The target is a probable Fe(2+)-trafficking protein from Myxococcota, possibly a single domain of it: MARNVTCIKLGREAEGLEKPPFKGDLGQRVFDNVSKDAWRMWLEHSKMLINEYRLDLTSEQGQRIWMTELEKYFWGDGSELPPEFQPKG
The starting binder is a nanobody (VHH) of 117 residues: QVQLQESGGGLVQPGGSLRLSCAASGSVSSLNIMGWYRQAPGKQRELVAAISINGNTNYADSVKGRFTISRDNAKNTVYLQMNSLKPEDTAVYYCTASLVLFEPGYWGQGTQVTVSS

In silico complex, binder last:
């Protein structure tokens, strides 16, 4: 039986991940607050970031950027989105 | 649930070569990094080589120029070609898969590599 979380991205109860996606405080935070559906949305978004920024995920810098963008995606304010995608506010 | 199955380990003389393979199965669709760690008796596990889904690679200094990691994304399989093997390379080699480099999310059972006369 899958577990549910109050998904911070979707704003509702939804099926959560089976385990933290990686160790550490951020991985636990995702496990507690992000649904499977929202996680899939991040993974698709992150593919654009990897390609657009040519991130080297085998490097410390590439990993750090990926983690920073993950945190922004779920817990950042709207000011960090490209202007064309931000709600007017 | 990702399962990793290593193969190709064994006993080899110094200066010899081995090729390790690791096939991933299960929910593999977002594994950014596959790679190899090793652990010699009495030592901590250490990164040997990693390869991203985009083909970027990272090698431990101790294996640069001797080991080559490659990846077949269609088969979800990673390979480690180990040349010019030294006794210091003796260890259990673990295949890994993860979203991020520093903390592999999935580990294989390990395959023993022994470099000895």
């Amino acid at each position: 039986m899958a577990r549910n979380v109050t998904c911070i991205k979707l704003g509702r109860e939804a099926e959560g991940l089976e385990k933290p996606p990686f160790k550490g405080d951020l991985g636990q935070r995702v496990f507690d607050n992000v649904s499977k559906d929202a996680w899939r949305m991040w993974l698709e978004h992150s593919k654009m970031l990897i390609n657009e920024y040519r991130l080297d995920l085998t490097s410390e810098q590439g990993q750090r950027i990926w983690m920073t963008e993950l945190e922004k995606y779920f817990w950042g304010d709207g000011s960090e989105l490209p202007p064309e995608f931000q709600p007017k506010g | 649930q990702v399962q990793l199955q290593e193969s190709g380990g064994g006993l080899v003389q110094p200066g010899g070569s081995l090729r390790l393979s690791c096939a991933a199965s299960g929910s593999v669709s977002s594994l950014n990094i596959m790679g190899w760690y090793r652990q010699a008796p009495g030592k901590q596990r250490e990164l040997v080589a990693a390869i991203s889904i985009n083909g970027n690679t990272n090698y431990a200094d101790s294996v640069k120029g001797r080991f080559t990691i490659s990846r077949d994304n269609a088969k979800n399989t990673v390979y480690l070609q180990m040349n010019s093997l030294k006794p210091e390379d003796t260890a259990v080699y673990y295949c890994t898969a993860s979203l991020v480099l520093f903390e592999p999310g999935y580990w294989g059972q390990g395959t023993q590599v022994t470099v000895s006369s």

Residues are numbered sequentially along each chain as shown, not by an antibody numbering scheme. No binding outcome here comes from an experiment: a structure prediction model supplies them all, and the structures too.

The site on the target combines greasy and polar surface. Helices contribute W39, L43 and Q63, and loops contribute P21, F22, K23, D56, L57 and T58. The starting nanobody meets it with all three CDRs. In CDR1, S30 lies against the target's L43, while N32 and I33 rest on L57. In CDR2, N56 sits on D56, and T57 and N58 both hydrogen-bond to T58, T57 through its own backbone and N58 through its side chain. In CDR3, L99, V100 and L101 cover P21, W39, F22, Q63, M67 and T58, and E103 lies against K23. Each trial below changes the running best, which at first is this starting design.

What happens if a small CDR1 side chain becomes a large aromatic one, S30->Y? The binder's S30 touches only the target's L43. The predicted effect is neutral, and the running best stays as it is. Y30 keeps L43 and adds R40, so the ring does find more surface. That extra contact is probably too exposed to be worth much.

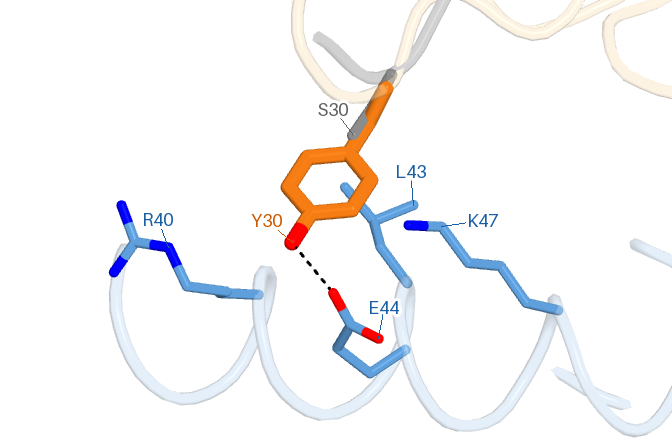
S30->Y in close-up, with the old side chain in gray, the new one in orange and the target's R40, L43, E44 and K47 in blue. These views use one predicted model apiece and draw its polar contacts as dashes; the discussion ignores those that don't recur across predictions.

Can the middle of CDR3 take a proline, V100->P? The binder's V100 nestles among the target's F22, Q63 and M67. This substitution is predicted to destabilize the complex, so V100 stays. The model no longer settles on a dependable placement, which leaves no new contacts to read. A likely reason is that proline stiffens the backbone and cannot donate a backbone hydrogen bond, which may not suit this loop.

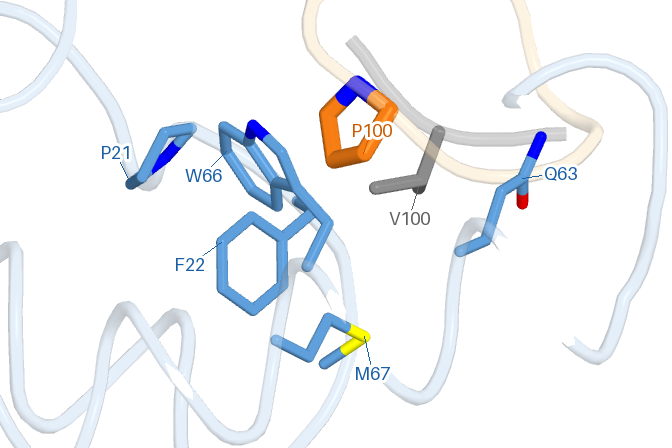
V100->P in close-up, beside the target's P21, F22, Q63, W66 and M67.

Does trimming a CDR2 side chain slightly, I51->V, change anything? The binder's I51 only grazes the target's T58. No real change is expected, and the running best is kept. V51 grazes T58 just as I51 does, although L99 elsewhere on the binder loses its contact with the target's P21. Isoleucine and valine are both greasy and close in size, so a neutral result at the edge of the interface is unsurprising.

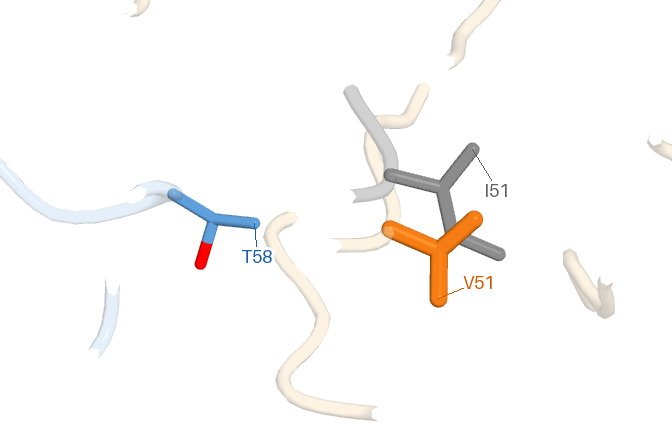
I51->V in close-up, beside the target's T58.

What do two CDR3 substitutions do together, L101->T and Y106->F? The binder's L101 lies on the target's T58 and Q63 and makes a backbone hydrogen bond to Q63, while Y106 has only a glancing touch on K19. The pair is expected to hurt, and neither change is carried forward. The predicted pose is too uncertain to show what replaces the old contacts. Threonine is smaller and more polar than leucine, which may weaken the greasy packing at 101, but the trial cannot separate the two substitutions.

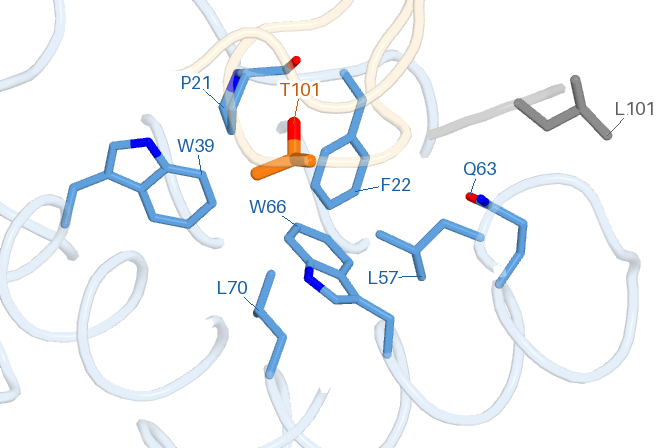
L101->T in close-up, laid onto the earlier design's pose, near the target's P21, F22, W39, L57, Q63, W66 and L70.

How does CDR2 respond to one extra methyl group, S52->T? The binder's S52 barely reaches the target's T58. The predicted effect is negative, and S52 remains. The model gives no reliable pose for T52, and such a slight starting contact does not explain the loss. Perhaps there is little room for added bulk here, but that is only a guess.

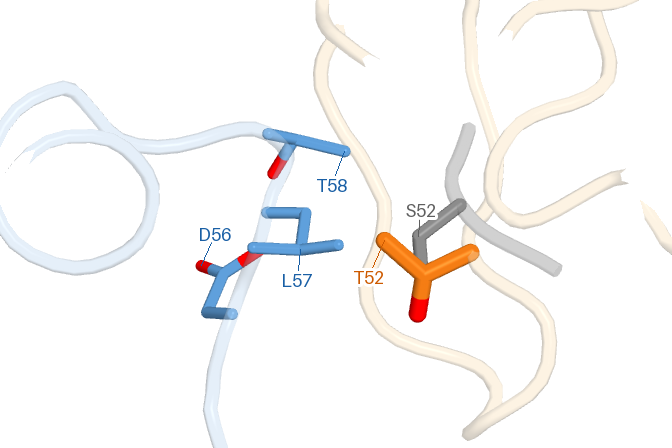
S52->T in close-up, beside the target's D56, L57 and T58.

What if a polar CDR1 residue becomes a greasy one, N32->L? The binder's N32 sits against the target's L57, a greasy partner for a polar amide. This substitution is predicted to stabilize the complex strongly, and L32 joins the running best. L32 now packs against K47, I50, L57 and W66, while L99 gives up its contact with P21. The likely reason is that leucine buries well among greasy neighbors, where asparagine would have to give up water without clear repayment.

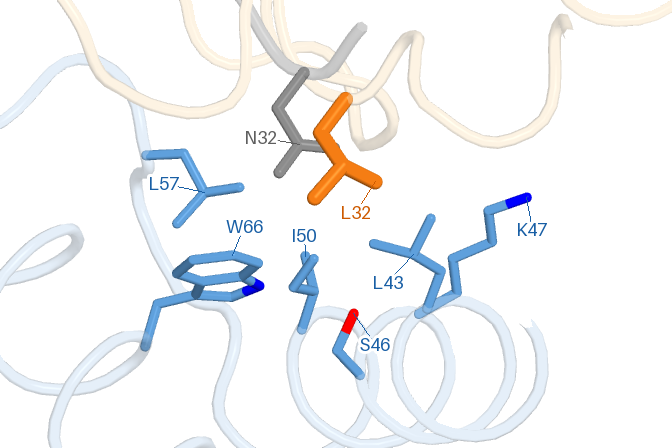
N32->L in close-up, among the target's L43, S46, K47, I50, L57 and W66.

With L32 in place, what do two CDR2 substitutions do, N56->F and N58->S? The binder's N56 rests on the target's D56. N58 packs on T58, and its side chain hydrogen-bonds to that residue's backbone. Together they are expected to help, by a plain margin, and both are carried forward. F56 spreads over R54, L55 and D56, whereas S58 merely grazes T58 and loses the hydrogen bond. The broad aromatic surface at 56 may outweigh that loss, though the two effects are not tested apart.

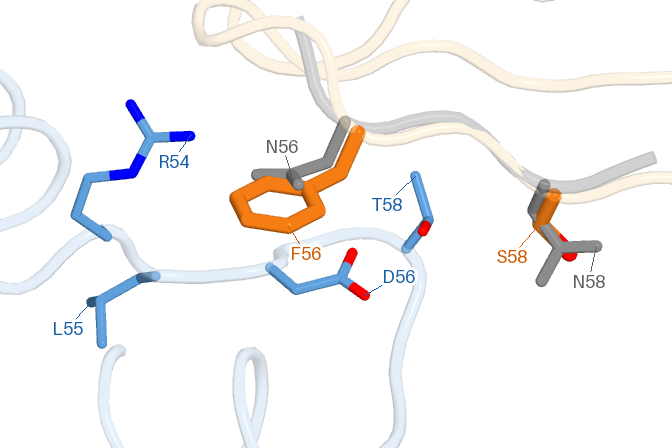
N56->F and N58->S in close-up, beside the target's R54, L55, D56 and T58.

Can an acidic CDR3 residue be exchanged for an aromatic one, E103->F? The binder's E103 packs on the target's F22 and K23, and its side chain hydrogen-bonds to the backbone of K23. The predicted effect is strongly negative, so E103 stays. F103 holds no lasting contact with the target. Elsewhere, L32 loses K47 and N54 loses its hydrogen bond to the backbone of I50. Phenylalanine has neither the negative charge to suit a lysine nor a side chain able to form that hydrogen bond, which probably accounts for much of the loss.

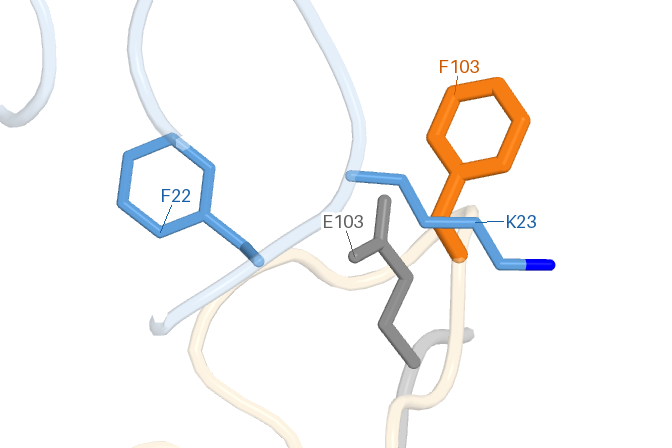
E103->F in close-up, beside the target's F22 and K23.

What follows from adding a charge in CDR2 and a ring in CDR3, F56->D with V100->Y? The binder's F56 covers the target's R54, L55 and D56, while V100 packs on F22 and M67. The pair is predicted to destabilize the complex strongly, and the running best keeps F56 and V100. No trustworthy pose emerges, so the new contacts are unknown. One plausible problem is that D56 on the binder would bring a negative charge near the target's own D56, but Y100 could be equally to blame.

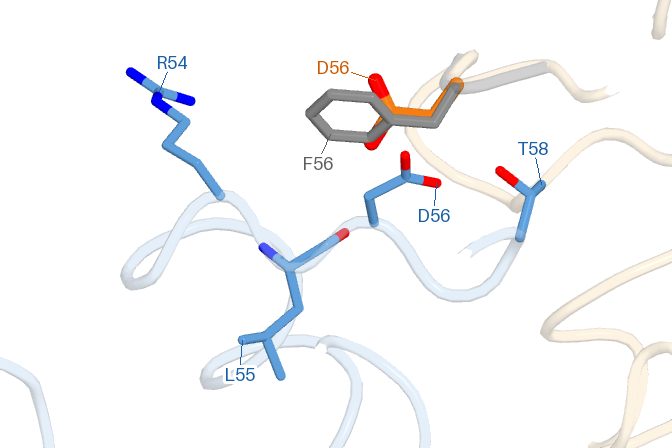
F56->D in close-up, beside the target's R54, L55, D56 and T58.

What does the site make of S30->N combined with L99->P? The binder's S30 only brushes the target's L43, and L99 packs on W39. This pair is expected to hurt badly, and it is set aside. Yet N30 packs on L43 and K47 and hydrogen-bonds to K47, and V100 gains P21, W39 and W66. Against that, P99 only brushes L43, L32 loses K47 and I50, and I53 loses K47. The contact changes point both ways and do not settle the cause. Weaker greasy packing by L32 is one possible contributor.

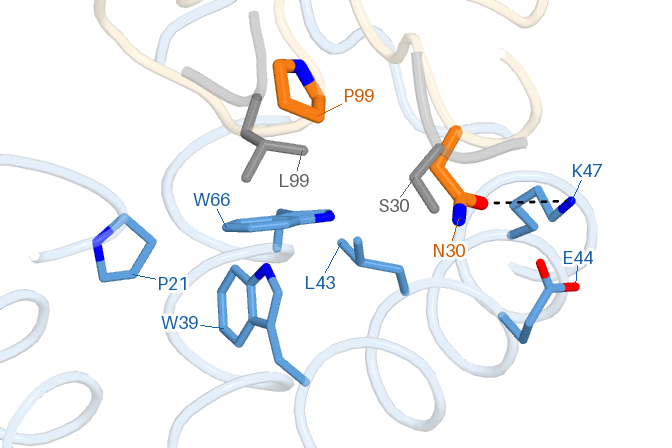
S30->N and L99->P in close-up, near the target's P21, W39, L43, E44, K47 and W66.

Is threonine needed at the edge of CDR2, or will T57->N do? The binder's T57 makes a backbone hydrogen bond to the target's T58. The predicted effect is close to nil, and T57 is retained. N57 keeps only a faint touch on T58, and the hydrogen bond is gone. That bond probably contributes little by itself, perhaps because water can satisfy the same polar groups.

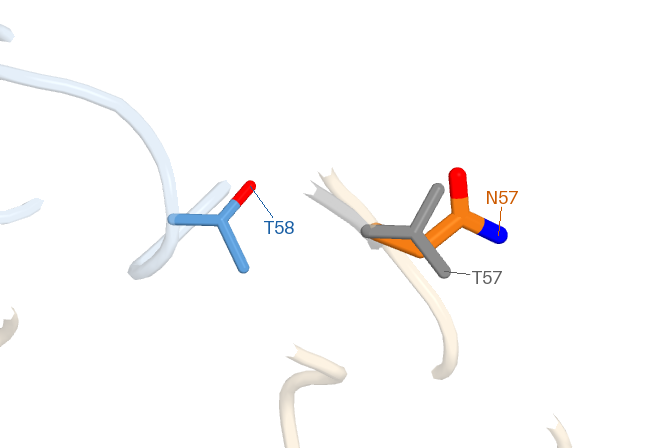
T57->N in close-up, beside the target's T58.

What happens when two greasy side chains are resized, L31->V and V100->L? The binder's L31 has no steady contact with the target, while V100 packs on F22 and M67. The pair is predicted to stabilize the complex, by a plain margin, and both substitutions enter the running best. V31 still makes no steady contact. L100 now packs on F22, Q63 and W66, and S58 settles onto T58. Leucine's longer greasy side chain, reaching W66, is the likelier source of the gain, but no trial isolates it from V31.

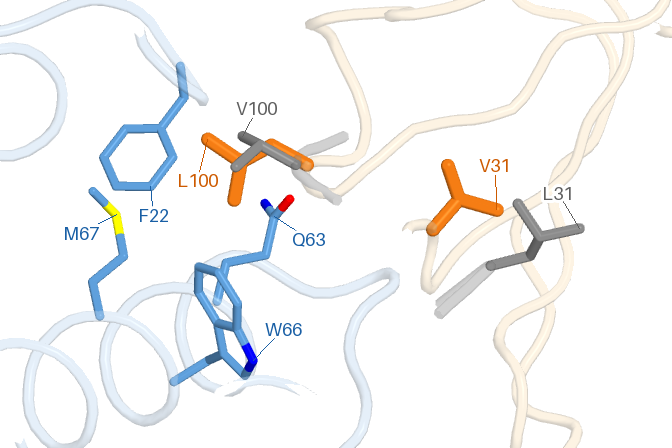
L31->V and V100->L in close-up, near the target's F22, Q63, W66 and M67.

Can the greasy residues of CDR1 and CDR2 trade identities, L32->F with F56->L? The binder's L32 packs on the target's K47, I50, L57 and W66, and F56 covers R54, L55 and D56. The swap is expected to hurt severely, so both originals stay. F32 keeps all four contacts and adds L43, but L56 holds only D56. Two backbone hydrogen bonds also vanish, from S29 to K47 and from T57 to T58. Phenylalanine's rigid ring may fit the 32 pocket less neatly than leucine, and leucine covers less at 56. The trial cannot weigh one against the other.

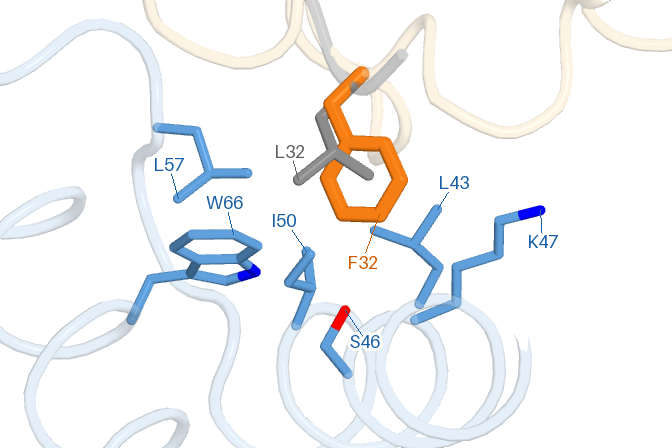
L32->F in close-up, among the target's L43, S46, K47, I50, L57 and W66.

How much of the leucine at 32 is needed, if L32->A leaves only a methyl group? The binder's L32 still packs on the target's K47, I50, L57 and W66. The predicted effect is strongly negative, and L32 is kept. The model offers no firm pose for the variant. Alanine is greasy but small, so it probably leaves the pocket underfilled. This substitution stands alone, so the loss belongs to position 32.

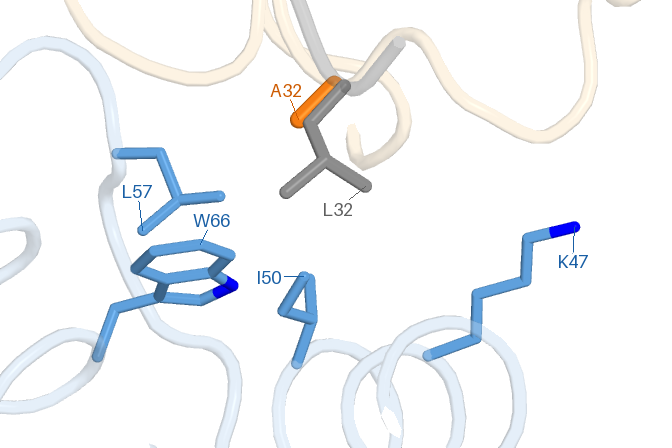
L32->A in close-up, beside the target's K47, I50, L57 and W66.

Do a flexible side chain in CDR2 and a phenol in CDR3 suit the site, F56->M with L100->Y? The binder's F56 covers the target's R54, L55 and D56, and L100 packs on F22, Q63 and W66. Together they are predicted to destabilize the complex strongly, and neither is adopted. M56 loses L55, and Y100 keeps only F22. L101 gains packing on Q63, while E103 loses F22. Tyrosine's polar hydroxyl may be poorly placed in greasy surroundings, though M56 may share the blame.

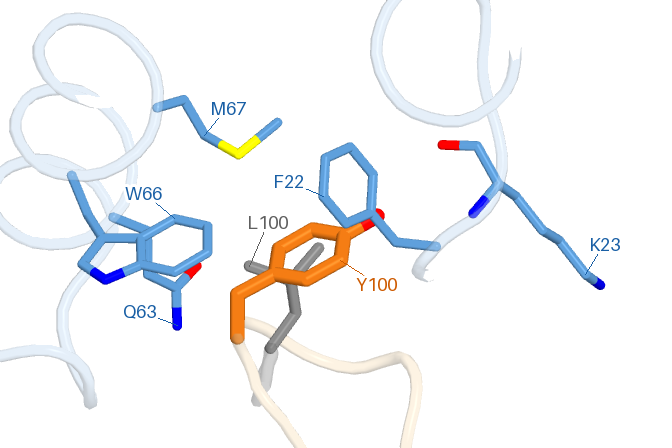
L100->Y in close-up, near the target's F22, K23, Q63, W66 and M67.

What if CDR2 regains an asparagine while CDR3 takes a plain aromatic ring, S58->N with L100->F? The binder's S58 packs on the target's T58, and L100 on F22, Q63 and W66. The pair is expected to hurt greatly, and the running best is unchanged. N58 does recover its side-chain hydrogen bond to the backbone of T58, and F100 keeps its three partners and adds M67. However, N54 loses its hydrogen bond to the backbone of I50, and L101 loses its backbone hydrogen bond to Q63. A bulkier ring at 100 may disturb its neighbors, but the contacts do not prove it.

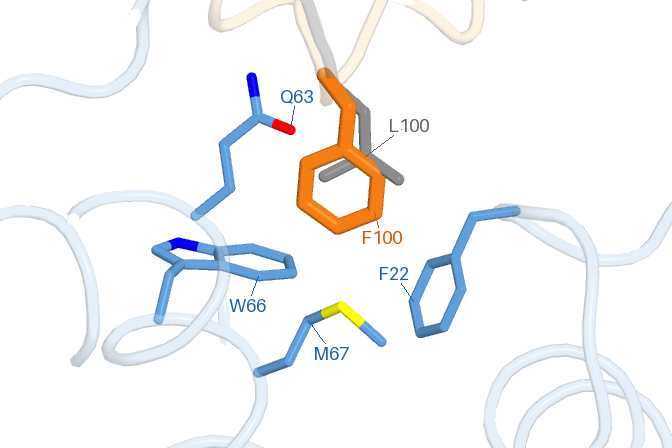
L100->F in close-up, near the target's F22, Q63, W66 and M67.

The overall best is therefore the design carrying L31->V, N32->L, N56->F, N58->S and V100->L, predicted to bind far better than the start: QVQLQESGGGLVQPGGSLRLSCAASGSVSSVLIMGWYRQAPGKQRELVAAISINGFTSYADSVKGRFTISRDNAKNTVYLQMNSLKPEDTAVYYCTASLLLFEPGYWGQGTQVTVSS

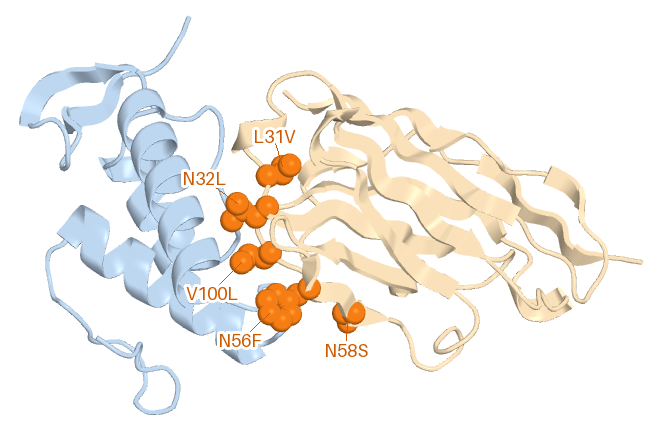
The whole final complex, with the target in pale blue, the binder in pale orange and the side chains that differ from the start as orange spheres.

For this target, the predictions favor a greasy core with polar contacts at its rim. The clearest position is 32 in CDR1, which wants a leucine to fill the pocket formed by the target's K47, I50, L57 and W66. Asparagine and alanine each do much worse there, and phenylalanine appears only in a losing pair. In CDR3, position 103 wants glutamate, whose charge and side-chain hydrogen bond suit K23; phenylalanine loses both.

Other preferences are less certain. Position 100 seems to favor leucine against F22, Q63 and W66. Proline fails there alone, while tyrosine and phenylalanine appear only in losing pairs. Position 56 seems to favor phenylalanine over R54, L55 and D56, since aspartate, leucine and methionine all sit in losing pairs. Leucines at 99 and 101 look worth keeping, though their replacements were also tested only in pairs. Serine at 52 is best left alone, for reasons the contacts do not show.

The rim is more forgiving: S30->Y, I51->V and T57->N each change little. The predictions advise against polar or undersized side chains in the 32 pocket, and against proline at 100. They also warn against judging a substitution by its contact count, because several losing variants gain contacts.